The target is a DUF1963 domain-containing protein from Bacillales.

Target sequence: MEKLRAALHAFELREVAEQILQFAKKSIRATTTPTADDAIQIGQSKIGGTPDVPTDFVWPYTNNDQPLYFLCQLNLTEVQPYDSDNLLPDEGLLSFFYDAARQPWGYDPNDGDGFHIFHFTQAPDHLHRMQQPAALDEHIGSAALHFRNEWTLPSWESPYAENLEDILTEQQQDTYNDFLYEWGDEETTEQTTHRIDGHPDMIQGDMYLQCQLVTNGLYCGDATAYNHPLRKELEPHAKDWHLLLQLDSEDDLGCMWGDSGKLYFWIRKEDCKNKKFDKAWTVLQCY

Starting binder: MRLIKKLFELLSKFKRKGYSLEEIAEEIEEFLEEEVPEDDEEMREYLKMLIKELLKYPDLDPDSLEGIYNKPYKEFRERRRERRR

Backbone model:
């Protein structure tokens, strides 16, 4: 927190820094170390390579018989020391799969077969590394993951930035947006942002309302969902959604979400608490 | 600075300031004329279509703006990627 406060002071936001800090949320920053897949231990947190799965695992496919790509796995024992709010289960392996060939953006209710999150509760010695289906091209390059805590601020479009416009002058609002762009990289010199929890680094704007509407069957690719009579009932629950994982594009690993974009895996807070990861939703945003 | 990023920052700013959809469309038209290269046919076509879509929904709450451009934006990005092959 002191580092974020000092950065706000240095960025011409000193006069409003304490008010801005009231909007901060702690996140878990994940950083990559490119590592050969066979040098990563079974059940270790990683991006890319091939997944560690139980014996009876069935590789996920879309409704059109297209296999999903394995993206990353999170060892929850490794993550737990950084999960101060206890948002995630404290053991097991979260394994993330996505239709990286077609890259559904998550605005269509029919996109739900294009991603899947598994929670394996087996100990690592009951998991094995499974090769992807032969129909897939080369997998994402492998990297070990390392975690640290980092404070995040909401982007302007977030429902968690409500009333921020009443606190900041128009000039300060522009300065705040410039600050957000620079803050994500200041601590590590790295340019990729992989996160668990916290405020998302939005590219195209709000995803909280989008997740709430689309998972209730409303089409979010045009004005249809946003004009729908049910929006009024659904919108107050947009804040039930929580960022589970933000996965950035990483050229060195051969993953690119749209044009230098990000994948955002969303889950309702109650669904995460009840380990209902099949209720997750994925959004792609890009430049 | 990428044109797409500038566009999204502009849209976010005018949505926040309570601009009508007609006012937002005028700002996008100005952006198209001032910022977008004349030979960037794909970007120019996308922005013209976005302007048309904004003007279709005169009673739409500006808070809905994200939904209007999701599908056409995805189609624009897909065409741009295919052309570069």
């Amino acid at each position: 927190m002191e580092k974020l406060r000092a950065a706000l002071h240095a960025f011409e936001l000193r006069e409003v820094a304490e008010q801005i800090l009231q909007f901060a949320k702690k996140s878990i920053r994940a950083t990559t170390t490119p590592t050969a897949d066979d040098a990563i231990q079974i059940g270790q947190s990683k991006i890319g390579g091939t997944p560690d799965v139980p014996t009876d695992f069935v590789w996920p496919y879309t409704n059109n018989d297209q296999p999903l790509y394995f993206l990353c796995q999170l060892n929850l024992t490794e993550v737990q020391p950084y999960d101060s709010d206890n948002l995630l289960p404290d053991e097991g392996l979260l394994s993330f799969f996505y239709d990286a060939a077609r890259q559904p953006w998550g605005y269509d209710p029919n996109d739900g077969d294009g991603f899947h999150i598994f929670h394996f509760t087996q100990a690592p010695d009951h998991l094995h590394r499974m090769q992807q289906p032969a129909a897939l091209d080369e997998h994402i390059g492998s990297a070990a993951l390392h975690f640290r805590n980092e404070w995040t601020l909401p982007s302007w479009e977030s429902p968690y930035a409500e009333n921020l416009e009443d606190i900041l002058t128009e000039q300060q609002q522009d300065t705040y947006n410039d600050f957000l762009y620079e803050w994500g990289d200041e601590e590590t010199t790295e340019q990729t942002t992989h996160r668990i929890d916290g405020h998302p680094d939005m590219i195209q704007g709000d995803m909280y309302l989008q997740c709430q509407l689309v998972t209730n069957g409303l089409y979010c690719g045009d004005a249809t969902a946003y004009n729908h009579p049910l929006r009024k009932e659904l919108e107050p629950h947009a804040k039930d959604w929580h960022l589970l994982l933000q996965l950035d594009s990483e050229d060195d690993l051969g993953c690119m979400w749209g044009d230098s974009g990000k994948l955002y895996f969303w889950i309702r807070k109650e669904d995460c608490k009840n380990k209902k990861f099949d209720k997750a939703w994925t959004v792609l945003q890009c430049y | 600075m990428r044109l797409i990023k500038k566009l999204f920052e502009l849209l976010s700013k005018f949505k926040r300031k309570g601009y009508s959809l007609e006012e937002i469309a005028e700002e996008i038209e100005e952006f198209l004329e001032e910022e977008v290269p004349e030979d960037d046919e794909e970007m120019r076509e996308y922005l013209k279509m976005l302007i048309k879509e904004l003007l279709k929904y005169p009673d739409l709450d500006p808070d809905s703006l994200e939904g209007i451009y999701n599908k056409p934006y995805k189609e624009f990005r897909e065409r741009r990627r295919e052309r570069r092959r």

All structures and binding outcomes here are computer predictions, not measurements.

## Variant 1: R44Q

The substitution R44Q leaves predicted affinity essentially unchanged. Binder position 44, in helix 3, makes no lasting target contact as arginine or glutamine, which probably explains why its charge matters little. The starting binder remains the best design so far.

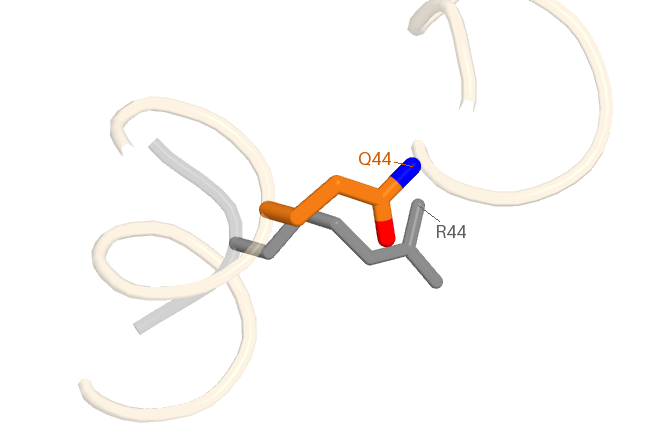
R44Q, with no target residue near enough to draw; close-ups show old side chains in gray, new ones in orange and target residues in blue. In every panel, a dashed line is a polar contact in that particular model; the text counts only contacts that most of the models share.

## Variant 2: N70F

With N70F, predicted affinity falls sharply. In helix 4, the binder's Asn70 lies against target Tyr107 and Gly221 and hydrogen-bonds to the Cys220 backbone. Phenylalanine keeps Tyr107 and reaches Gln204 and Gln210, but loses Gly221 and the hydrogen bond. The site seems to need a compact polar group that can pair with backbone, so Asn70 stays.

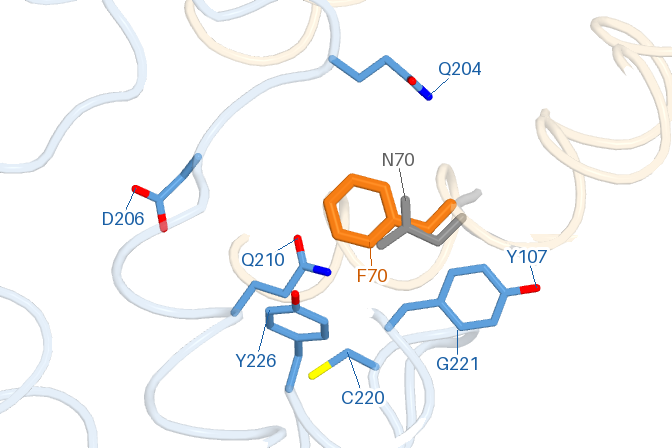
N70F among target Tyr107, Gln204, Gln210, Cys220 and Gly221.

## Variant 3: K17L and K74R

Together, K17L and K74R make little difference to predicted binding. In binder helix 1, leucine gives up Lys17's salt bridge to target Glu170. In helix 4, Arg74 rests on target Trp105 and Tyr107 as lysine did, adding hydrogen bonds to the Arg102 and Gln103 backbone. Loss and gain may cancel, or both may be minor. Neither substitution is kept.

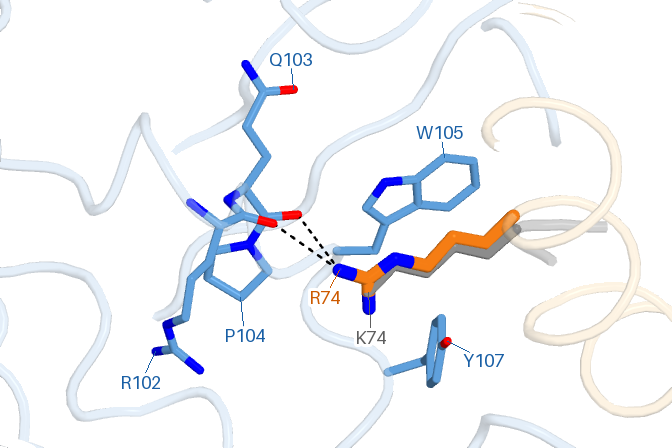
K74R beside target Arg102, Gln103, Trp105 and Tyr107.

## Variant 4: Y73F and K74M

Predicted affinity holds steady with Y73F and K74M. Binder Phe73 retains tyrosine's packing against target Trp105, Gln204 and Cys286 but, lacking a hydroxyl, loses the hydrogen bonds to the Cys286 and Tyr287 backbone. Binder Met74 still covers target Trp105 and Tyr107. Packing may therefore matter more here than the hydroxyl or the charge. The starting binder is retained.

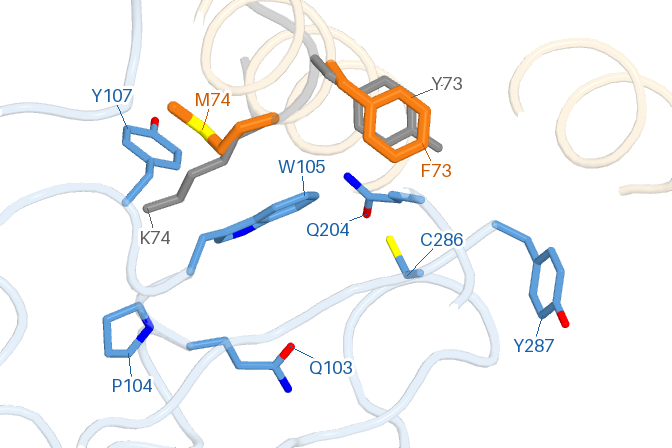
Y73F and K74M near target Trp105, Tyr107, Gln204, Cys286 and Tyr287.

## Variant 5: K71E and K74M

The pair K71E and K74M is predicted to weaken binding. Binder Glu71 preserves lysine's contacts with target Tyr107 and Gly221 and adds a hydrogen bond to Tyr219, while Met74 packs much as lysine did. These contacts do not explain the decline. Since Met74 was tolerated in variant 4, suspicion falls on placing glutamate near an acidic target surface, though that effect is not isolated. Both substitutions are dropped.

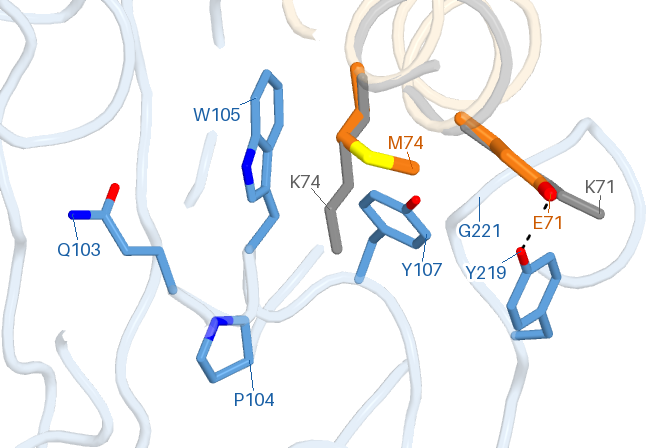
K71E and K74M with target Trp105, Tyr107, Tyr219 and Gly221.

## Variant 6: K5R and F8G

Combining K5R and F8G lowers predicted affinity. In binder helix 1, Arg5 keeps lysine's contact with target Tyr287 but trades Tyr181 for a hydrogen bond to the Met202 backbone. Binder Phe8 lay against target Gln204, whereas glycine only grazes Glu157. Removing the ring plausibly leaves a gap, and glycine tends to loosen helices, but either substitution could contribute. Neither is carried forward.

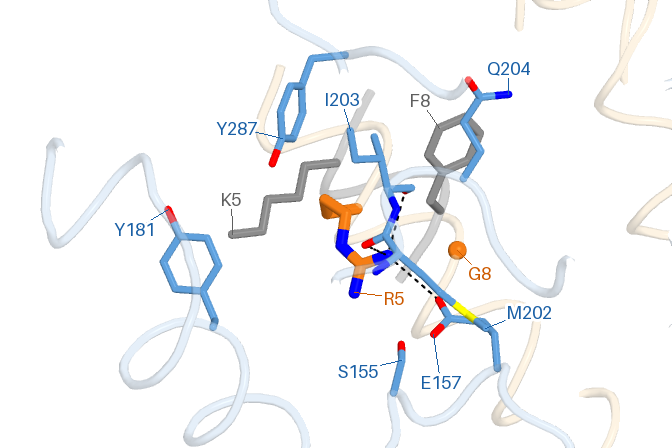
K5R and F8G near target Glu157, Tyr181, Met202, Gln204 and Tyr287.

## Variant 7: S64A and K74P

Predicted affinity falls with S64A and K74P. Binder Ser64 only brushed target Tyr226 and Arg231, while alanine settles against Ala223. Binder Pro74 loses lysine's hold on target Trp105 and Tyr107, and neighboring Tyr73 comes away from the target's Trp105 and Gln204. Proline lacks the backbone NH that a helix needs, so distortion of helix 4 is a likely cause. The pair is discarded.

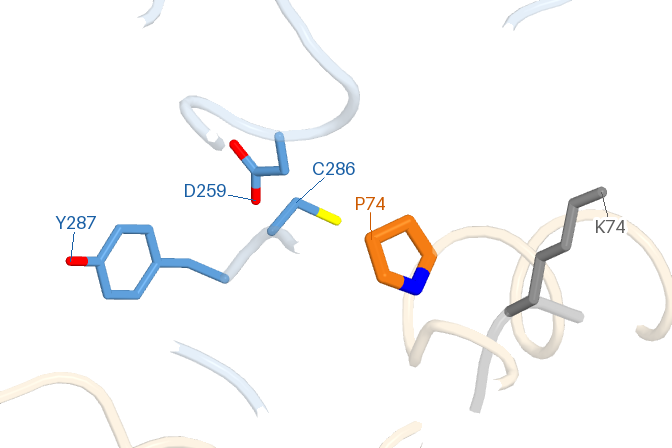
K74P, with the old binder laid onto the new pose, near target Asp259, Cys286 and Tyr287.

## Variant 8: K71S and K74Y

K71S with K74Y is predicted to weaken binding. Binder Ser71 touches target Asp222 but loses lysine's packing on Tyr107 and Gly221, along with the backbone hydrogen bond to Gly221. Binder Tyr74 keeps target Trp105 and Tyr107 and extends to Gly221. The backbone link between binder Gly67 and target Asp222 also disappears, suggesting that the shorter and bulkier side chains together unseat helix 4 from this target loop. Both lysines stay.

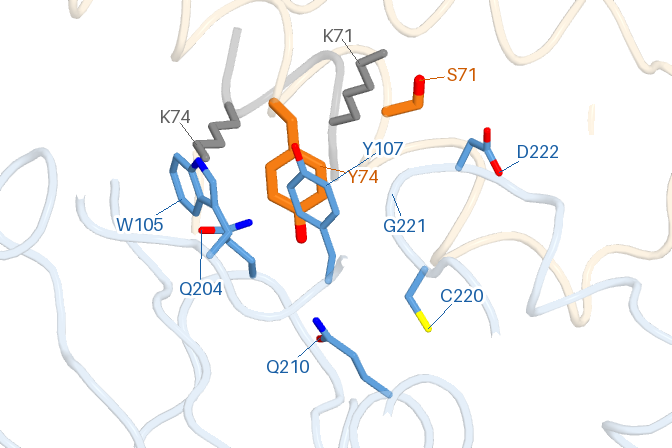
K71S and K74Y beside target Trp105, Tyr107, Gly221 and Asp222.

## Variant 9: Y57F and R81E

Y57F and R81E have no appreciable effect on predicted affinity. Binder loop residue 57 leans on target Ala223 with or without its hydroxyl. In helix 4, Arg81 skims target Gly258, and glutamate skims Gly258 and Asp259, probably too lightly for the charge reversal to matter. The starting binder is still the best design so far.

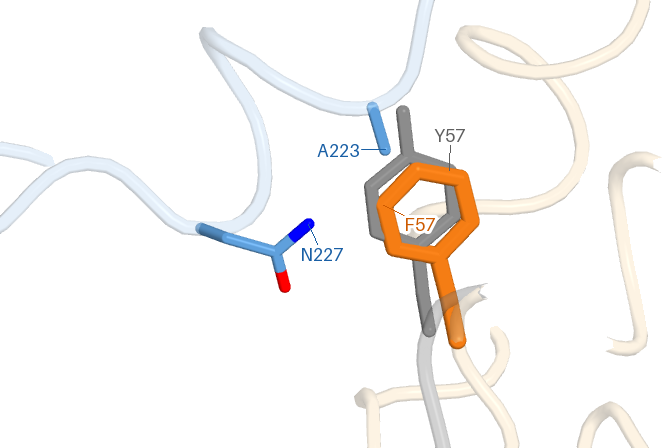
Y57F next to target Ala223 and Asn227.

## Variant 10: R77H

Predicted affinity rises with R77H. In binder helix 4, Arg77 packed against target Trp105 and Asp259, formed a salt bridge with Asp259 and hydrogen-bonded to the Tyr287 backbone. Histidine gives up Asp259, keeps the other contacts and gains packing on Cys286. Its compact polar ring appears to fit well enough to outweigh the lost salt bridge. This becomes the best design so far.

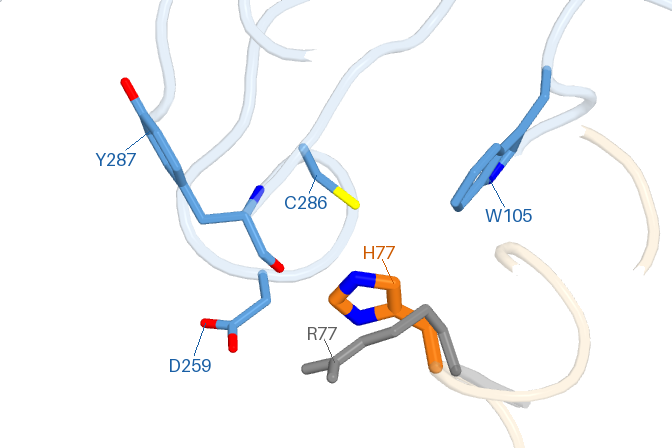
R77H among target Trp105, Asp259, Cys286 and Tyr287.

## Variant 11: D63A and S64A

Added to that design, D63A and S64A are predicted to strengthen binding. Binder Asp63 formed a salt bridge with target Arg231 but also sat near the like-charged Glu235. Alanine removes both interactions and only lightly touches the target. Binder Ala64 packs against target Tyr226, which serine merely brushed. Less repulsion, closer packing and alanine's preference for helices could all help, and the decline in variant 7 now looks more attributable to proline. Both alanines are carried forward.

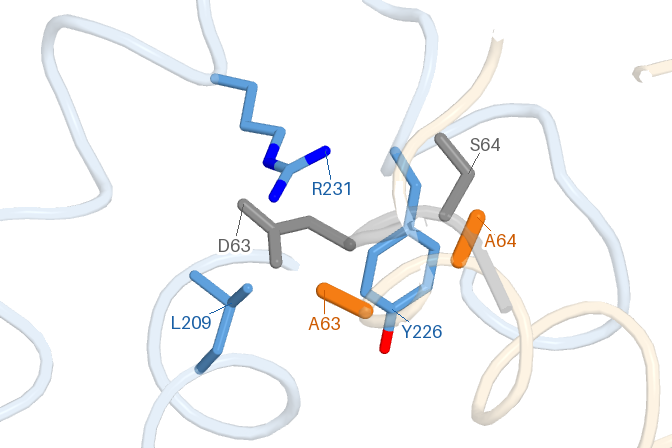
D63A and S64A near target Leu209, Tyr226 and Arg231.

## Variant 12: E66Q and Y69I

With E66Q and Y69I, predicted affinity rises. Binder Glu66 lay against target Gly205, with its negative charge close to Glu157. Glutamine keeps the packing, removes the repulsion and hydrogen-bonds to the Asp206 backbone. Binder residue 69 makes only glancing contact with target Gln204 as tyrosine or isoleucine. The contacts point toward Gln66, though the substitutions are not tested separately. Both join the best design so far.

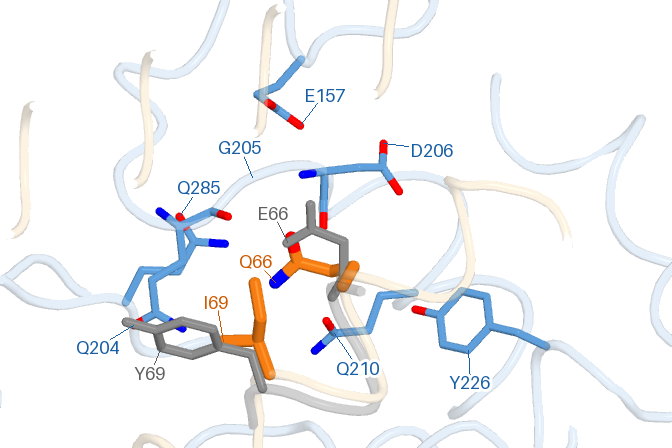
E66Q and Y69I with target Glu157, Gln204, Gly205 and Asp206.

## Variant 13: F8M and K15R

F8M and K15R together reduce predicted affinity. Binder Phe8 now covers target Ile203 and Gln204, but methionine holds only Gln204. Binder Lys15 packs against target Glu157 and forms a salt bridge with it, while arginine hardly reaches that residue despite carrying the same charge. Either loss could loosen helix 1, and neither substitution is kept.

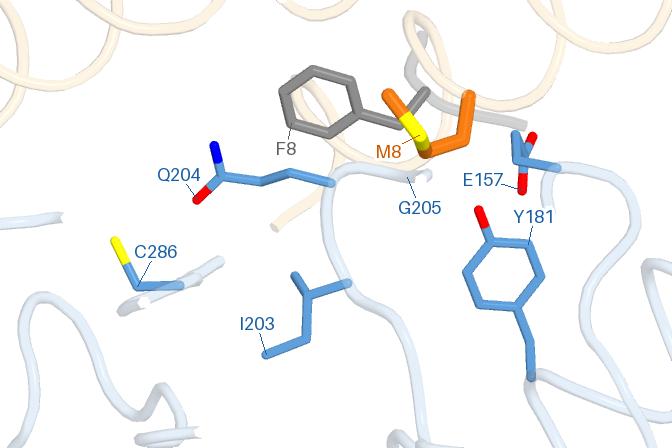
F8M near target Glu157, Ile203 and Gln204.

## Variant 14: L11P

L11P is predicted to weaken binding. Binder position 11 has no persistent target contact as leucine or proline, so the effect is probably indirect, through disruption of helix 1. Consistent with this, binder Lys15 loses its salt bridge to target Glu157, and binder Gln66 and Tyr73 lose hydrogen bonds to the target backbone. Leu11 stays.

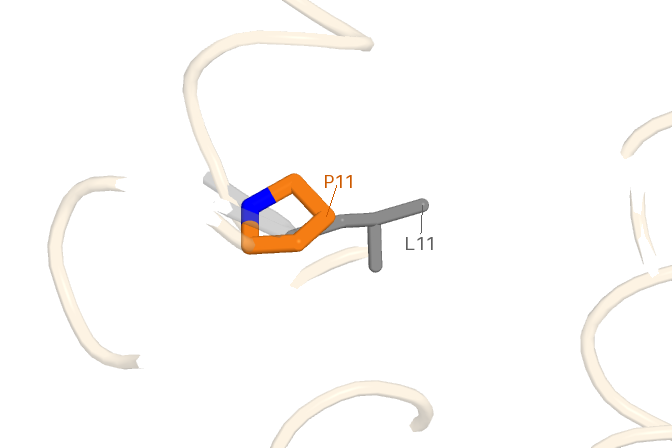
L11P, with no target residue close enough to be drawn.

## Variant 15: R16K and D61Q

Predicted affinity drops with R16K and D61Q. Binder Arg16 lies against target Trp156 and hydrogen-bonds to its backbone, whereas lysine turns to Gln173 and a salt bridge with Asp174. In the binder loop, Gln61 forfeits aspartate's salt bridge to target Arg231. The new charge pair apparently cannot make up for these losses, and both substitutions are rejected.

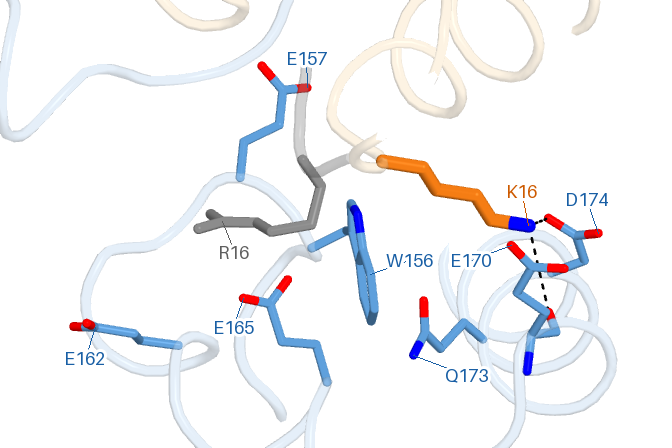
R16K near target Trp156, Gln173 and Asp174.

## The final design

The best design overall is variant 12, carrying D63A, S64A, E66Q, Y69I and R77H. It is predicted to bind far more strongly than the starting binder, with a confidently modelled interface.

Final binder: MRLIKKLFELLSKFKRKGYSLEEIAEEIEEFLEEEVPEDDEEMREYLKMLIKELLKYPDLDPAALQGIINKPYKEFHERRRERRR

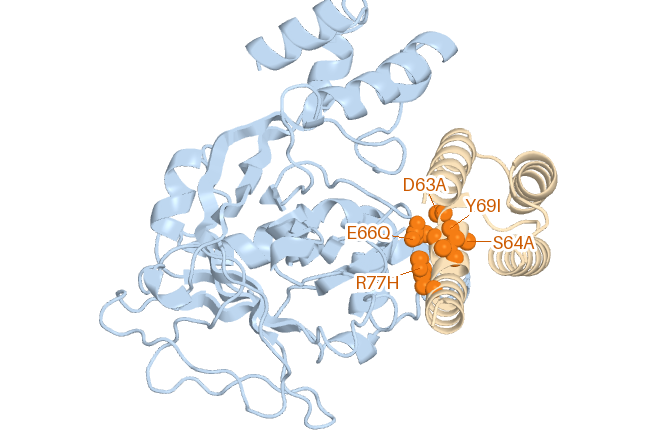
The final complex, with the target in pale blue, the binder in pale orange and side chains that differ from the start as orange spheres.

## What this target wants

The predictions favor a binder anchored by helix 4. Its Asn70 supplies a compact hydrogen-bonding group for target Cys220 and Gln210, while the backbones of binder Gly67 and Lys71 pair with target Asp222 and Gly221. Around target Trp105, Tyr107 and Cys286, the favored binder side chains are lysine at 71, an aromatic ring at 73, a long chain at 74 and histidine at 77. Alanines at 63 and 64 and neutral Gln66, alongside Ile69, suit the beginning of this helix.

In helix 1, the predictions favor binder Phe8 against target Ile203 and Gln204, Lys15 at Glu157 and Arg16 at Trp156. The binder loop adds Asp61 opposite target Arg231. Most of these preferences are inferred from paired substitutions.

They argue against a bulky nonpolar ring at binder position 70, proline within either contacting helix, and acidic side chains close to the target's own acidic residues.